# A nanobody against a plasmid stabilization protein

A tyrosine stands on a helix of this plasmid stabilization protein, in a site where leucines and a tryptophan mingle with glutamates and an arginine. The binder is a nanobody of 118 residues, numbered sequentially along the chain.

Target: MNVHWTHNAIEHLANIYEYITLNSPTYARQMVDRLTRRSAQIADQPLSGRRVPEYPAEDVRELIENPYRIIYRIKKDRIDVLAVIHGARLMPDAFEKNGG

Starting nanobody: EVQLQASGGGLVQPGGSLRLSCAASGIDFRLLFMSWYRQAPGKQREVVATIHRSGRIKYQDSVEGRFTISRDMAKNTVYLQMNSLKPEDTAVYFCNAVVVTYGLSEYWGQGTQVTVSS

Predicted complex (target, then binder):
Amino acid sequence: MNVHWTHNAIEHLANIYEYITLNSPTYARQMVDRLTRRSAQIADQPLSGRRVPEYPAEDVRELIENPYRIIYRIKKDRIDVLAVIHGARLMPDAFEKNGG
Amino acid sequence: EVQLQASGGGLVQPGGSLRLSCAASGIDFRLLFMSWYRQAPGKQREVVATIHRSGRIKYQDSVEGRFTISRDMAKNTVYLQMNSLKPEDTAVYFCNAVVVTYGLSEYWGQGTQVTVSS
């Protein structure tokens, strides 16, 4: 199944890189690589992620790459990565219906 | 293809000034984290200054107050103004660009020699 990174999720990755690179450019690169490699698991096993407590009625799941959560939505013909957020941060109230 | 073209190095006396330029092509300049690195003989390559995608700037302690990083969004160019140059600033200077999308890409320009001596 094809995985699509929404603009919001790409912005989150860039912000994570910017934050970490203040102290460790090497760790910043490693973290971006780990987060993007975890999305390949989503393509292979879309149902392997846990349901998201904040959105129990939606087809939204998460994978954990500590300290980050990778939030994705399963659609008919693709998977959208909606967000990459720190596990301590508050989840937004809603995601865009066409997070493309 | 993405290209970084660095220029502006040379030989200068202590206390002098140089301005390095790095022109980027083949990529959206607004997405770039751009840095200047330097490598002196026998030493590891080290970051000197970074201008983040957001416009936030960070300097290495040894150059803060003497060097200024800036960019011209219309010319897709990053600059390093180096003032009050010291012999210990002698190094090959490299332009670096990072872009983050659904992965990380890194690009390097050719080095430009800066020599500070009497």

That tyrosine is the target's Tyr17, and the binder initially surrounds it with Phe33 from CDR1 and Val98, Val100 and Leu104 from CDR3. All structures and binding outcomes here come from computation, not experiment. Each design is compared with the reference, the best design so far, which at first is the starting nanobody.

## L104R

Against the target, the L104R variant is predicted to perform far worse than the reference. The binder's Leu104 lies against the target's Tyr17 and Arg29, whereas the arginine variant has no reliable pose. Losing a hydrophobic contact and placing a positive charge beside Arg29 are plausible causes.

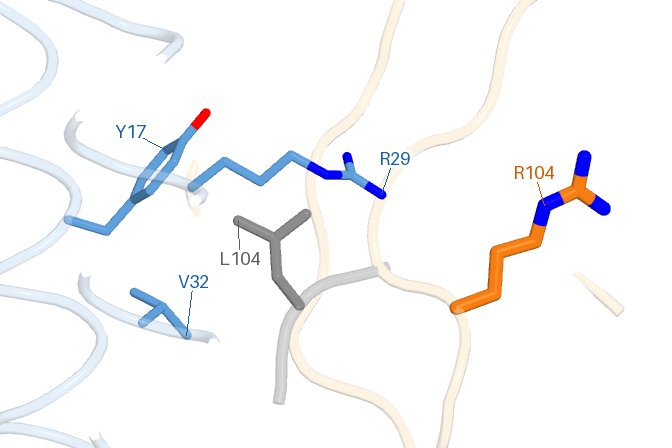
L104R, overlaid on the earlier pose near Tyr17, Arg29 and Val32, with the old side chain gray, the new one orange and target residues blue. Throughout, dashed lines are the polar contacts of just the one model drawn; the description keeps to bonds found in a majority of the models.

## H52L

With H52L in place, predicted binding rises. In CDR2, histidine rests against the target's Glu18; leucine keeps that contact and also reaches Leu22, while the binder's Ser54 gains a backbone hydrogen bond with Glu18. Leucine probably suits the nonpolar surface formed by Leu22 and the glutamate's carbon stem. This design becomes the reference.

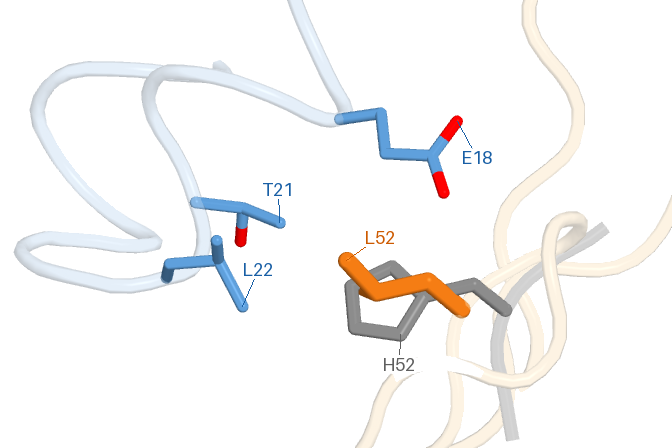
H52L beside the target's Glu18, Thr21 and Leu22.

## F33H+Y102L

Computed affinity after F33H+Y102L stands below that of the reference. Histidine at 33 retains phenylalanine's contacts with the target's Tyr17 and Glu18 but loses Ala14. Leucine at 102, in CDR3, meets the target's Trp5 as tyrosine did. Both side chains shrink, but this design cannot apportion the loss between them.

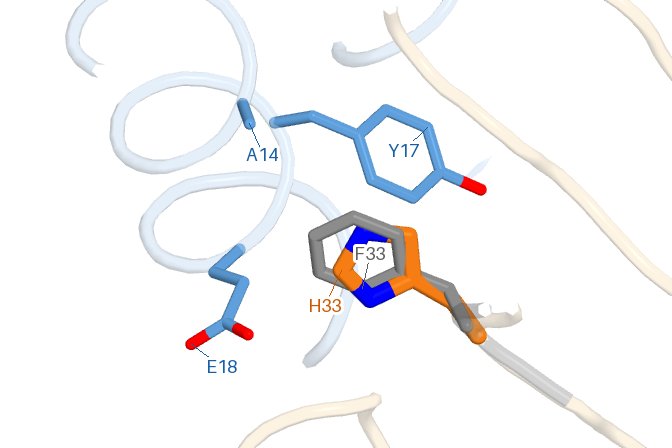
F33H with the target's Ala14, Tyr17 and Glu18.

## N96E

The N96E variant is expected to perform about on par with the reference. Asn96, at the base of CDR3, only grazes the target's Arg29, whereas glutamate forms a salt bridge with it. The binder's Glu106 already pairs with that arginine and now also packs against it, so a further acid may add little. Asn96 stays.

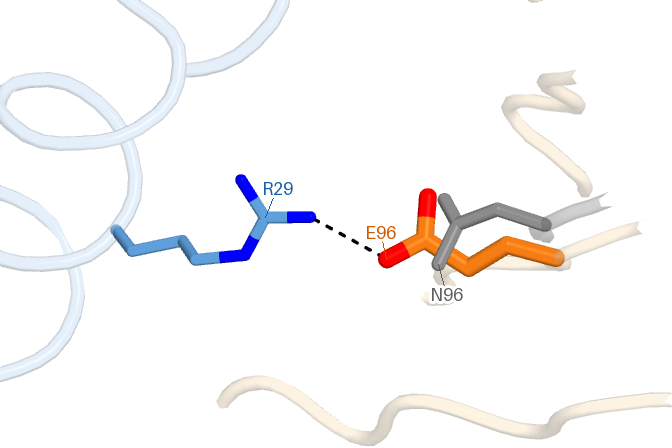
N96E next to the target's Arg29.

## G103S

With G103S in place, modelled binding improves. Gly103 in CDR3 brushes the target's Val32 and Thr36, and serine brushes only Thr36, so the contacts do not explain the gain. Serine may restrict the loop's flexibility. The reference now carries H52L+G103S.

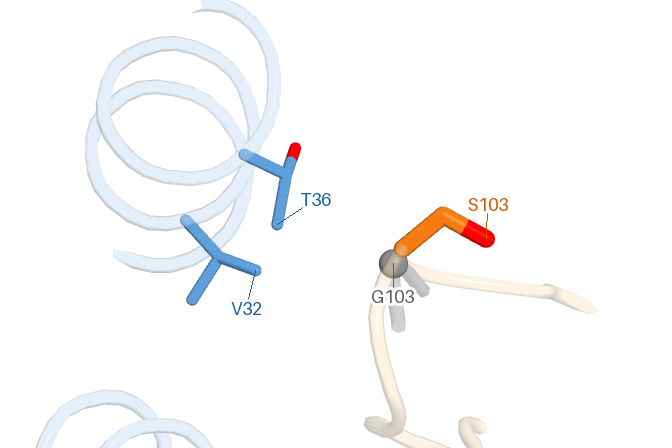
G103S near the target's Val32 and Thr36.

## L104D

Predicted affinity after L104D falls far below that of the reference, in which Leu104 contacts the target's Tyr17, Arg29 and Val32. Aspartate forms a salt bridge with Arg29, but abandons Tyr17 and Val32 and sits near the like charge of the target's Asp33. The binder's Val98 picks up contact with Arg29, while framework Tyr37 loses its hydrogen bond to it. The ion pair seems a poor exchange for hydrophobic packing.

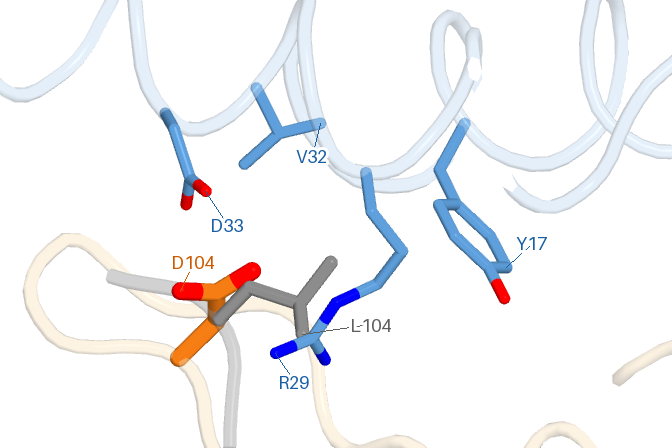
L104D among the target's Tyr17, Arg29, Val32 and Asp33.

## V98Y

Against the target, V98Y is computed to fare much worse than the reference. Valine sits against the target's Tyr17; the new tyrosine instead leans on Arg29 and hydrogen-bonds to it. The binder's Tyr37 loses its hydrogen bond to Arg29, Glu106 loses its salt bridge, and Leu104 parts from the target's Val32. The large ring apparently disrupts a well-fitted neighborhood.

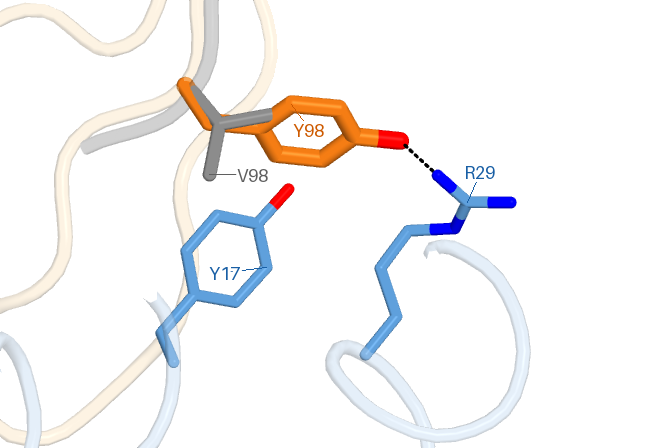
V98Y with the target's Tyr17 and Arg29.

## L52K

With L52K in place, predicted binding drops sharply. In the reference, Leu52 spans the target's Glu18, Thr21 and Leu22. Lysine touches only Glu18 and, despite its opposite charge, forms no salt bridge. The binder's Ser54 loses its hydrogen bonds with Glu18, and Arg56 loses contact with Leu22. Covering this patch appears to matter more than matching its charge.

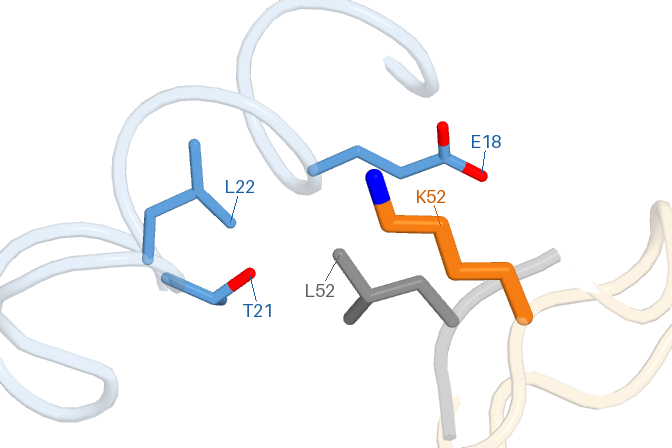
L52K beside the target's Glu18, Thr21 and Leu22.

## Y102L

Expected affinity after Y102L alone stands below that of the reference. Leucine keeps tyrosine's contact with the target's Trp5 and adds Ile10, so lost contacts do not explain the decline. This mutation could account for the earlier result with F33H+Y102L, leaving the effect of F33H unsettled.

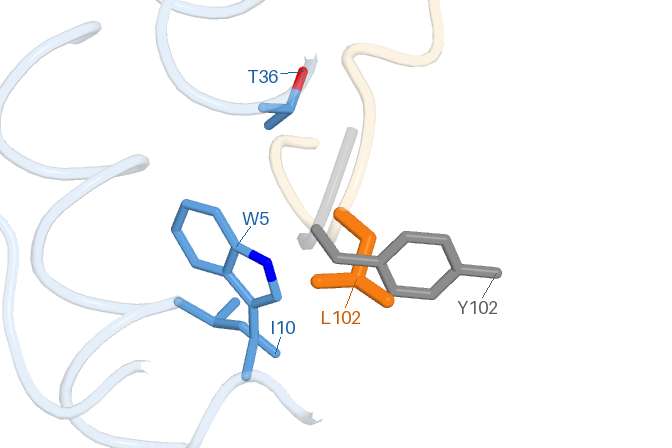
Y102L near the target's Trp5, Ile10 and Thr36.

## L52Y

The L52Y variant is predicted to perform worse than the reference, though by less than L52K. Tyrosine reaches the target's Glu18, Thr21 and Leu22 just as leucine does, but the backbone hydrogen bond between the binder's Ser54 and Glu18 disappears. The ring may cover the patch while being too bulky for the loop to settle as before.

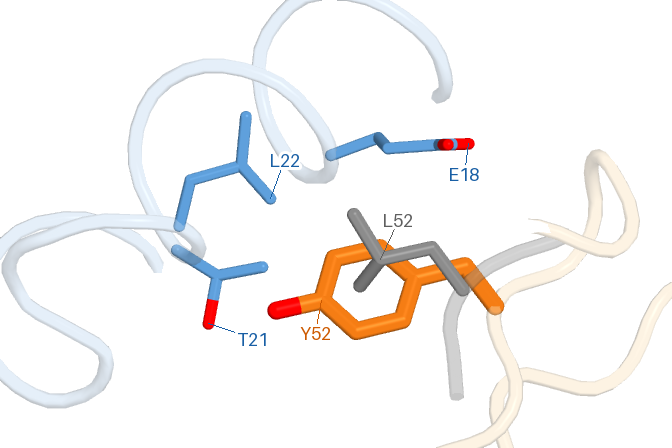
L52Y against the target's Glu18, Thr21 and Leu22.

## L52D

With L52D in place, computed binding falls steeply. Aspartate gives up leucine's contacts with the target's Thr21 and Leu22 and puts a negative charge against Glu18. The binder also loses the Ser54 backbone hydrogen bond with Glu18, the Arg56 contact with Leu22 and the Tyr37 hydrogen bond to Arg29. Repulsion probably compounds the loss of nonpolar cover.

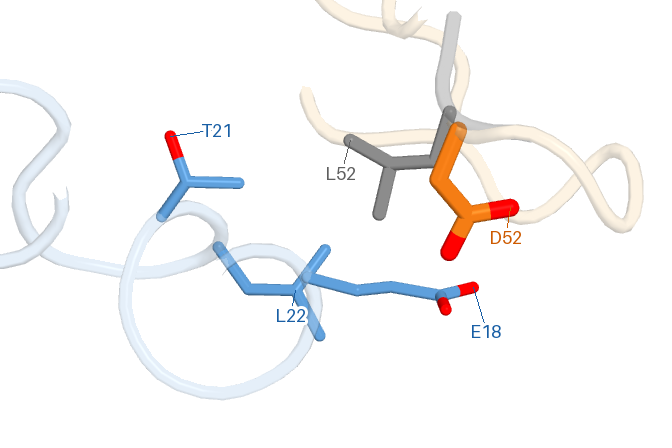
L52D with the target's Glu18, Thr21 and Leu22.

## L52K+R53P

Modelled affinity after L52K+R53P lies far below that of the reference. The variant has no dependable pose from which to read contacts. Proline cannot reproduce the salt bridge from the binder's Arg53 to the target's Glu11, but L52K is already very costly alone, so proline's share is unknown.

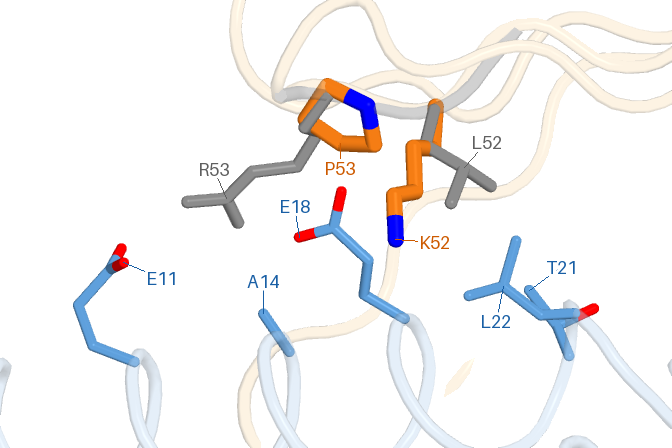
L52K+R53P, overlaid on the earlier pose near the target's Glu11, Ala14, Glu18, Thr21 and Leu22.

## V100W

Against the target, V100W is expected to perform far worse than the reference. Val100 nestles against the target's Leu13, Ala14 and Tyr17, while the tryptophan variant cannot be placed with confidence. Both residues are hydrophobic, which points to size: the indole is probably too large for this space.

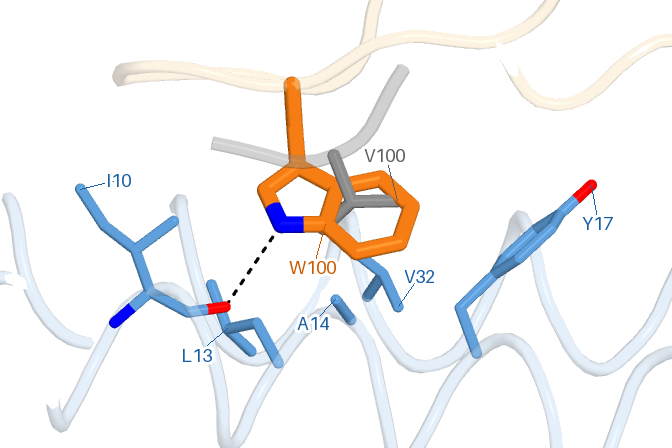
V100W among the target's Ile10, Leu13, Ala14, Tyr17 and Val32.

## T101S

With T101S in place, predicted binding stays roughly level. Thr101 in CDR3 skims the target's Ile10 and Leu13; serine does likewise and also skims Thr36. Elsewhere, the binder's Arg56 loses contact with Leu22. Threonine's methyl group seems to contribute little, and the reference is unchanged.

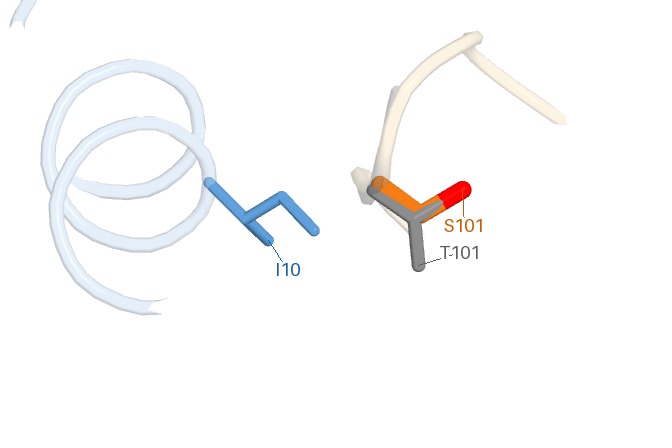
T101S near the target's Ile10.

## L104H

Computed affinity after L104H stands far below that of the reference. Histidine keeps contact with the target's Arg29 and hydrogen-bonds to Asp33, but loses leucine's hold on Tyr17 and Val32. The binder's Val100 now reaches Val32, while Tyr37 again loses its hydrogen bond to Arg29. As with arginine and aspartate, a polar group appears unable to replace the leucine.

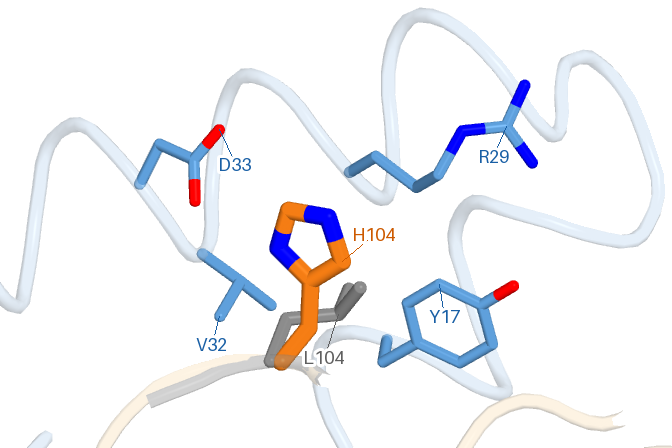
L104H among the target's Tyr17, Arg29, Val32 and Asp33.

## F33I+Y102E

The F33I+Y102E variant is predicted to perform better than the reference, and replaces it. Isoleucine keeps phenylalanine's contacts with the target's Tyr17 and Glu18 but not Ala14, and glutamate lies against Trp5 as tyrosine did. In CDR2, the binder's Ser54 loses its hydrogen bonds with Glu18, while Arg53 gains packing and a backbone hydrogen bond there, plus a hydrogen bond to the target's Asn15. That rearrangement may explain the gain, but neither mutation is tested alone, so neither can be credited.

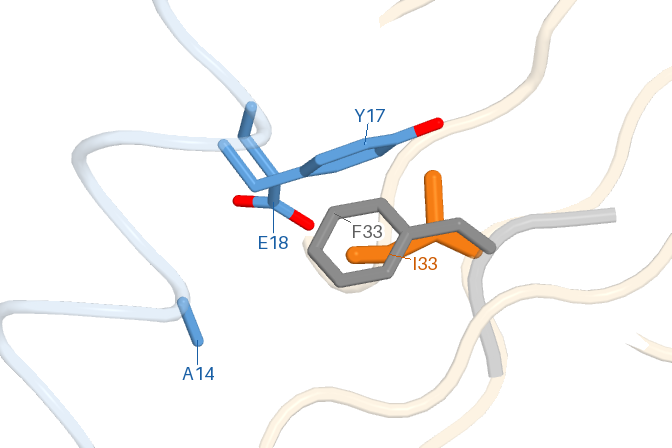
F33I with the target's Ala14, Tyr17 and Glu18.

## What the target asks of a binder

The best design carries F33I+H52L+Y102E+G103S. It has a confidently modelled interface and is predicted to bind far better than the starting nanobody.

Final nanobody: EVQLQASGGGLVQPGGSLRLSCAASGIDFRLLIMSWYRQAPGKQREVVATILRSGRIKYQDSVEGRFTISRDMAKNTVYLQMNSLKPEDTAVYFCNAVVVTESLSEYWGQGTQVTVSS

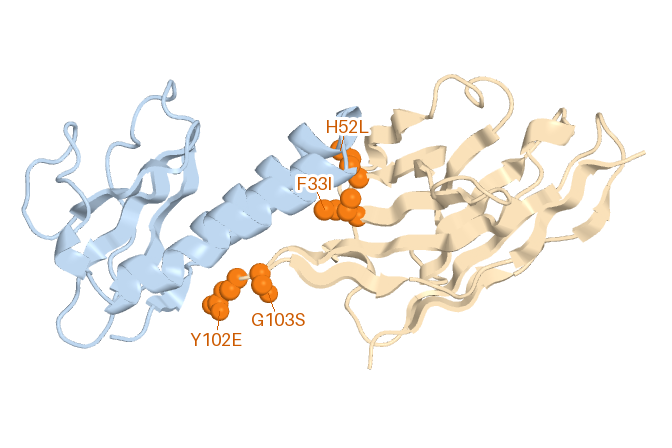
The final complex, with the target pale blue, the binder pale orange and the side chains that differ from the start as orange spheres.

The predictions favor compact hydrophobic side chains around the target's Tyr17, supplied by the binder's Ile33, Val98, Val100 and Leu104. They also favor leucine at binder position 52, against the target's Glu18 and Leu22, over histidine, tyrosine, lysine or aspartate.

Polar contacts border this core. The binder's Arg53 pairs with Glu11 and Glu18 and hydrogen-bonds to Asn15, Lys58 hydrogen-bonds to the backbone of Leu22, and Tyr37 and Glu106 engage Arg29. In CDR3, serine is preferred to glycine at 103, while the changes at 96 and 101 make little difference. At 102, leucine is disfavored, and glutamate is supported only alongside Ile33.

The predictions argue against large rings at binder positions 98 and 100, charge at 52, and polar or charged groups at 104. On this surface, a new salt bridge or hydrogen bond is not expected to repay the loss of well-fitted hydrophobic packing.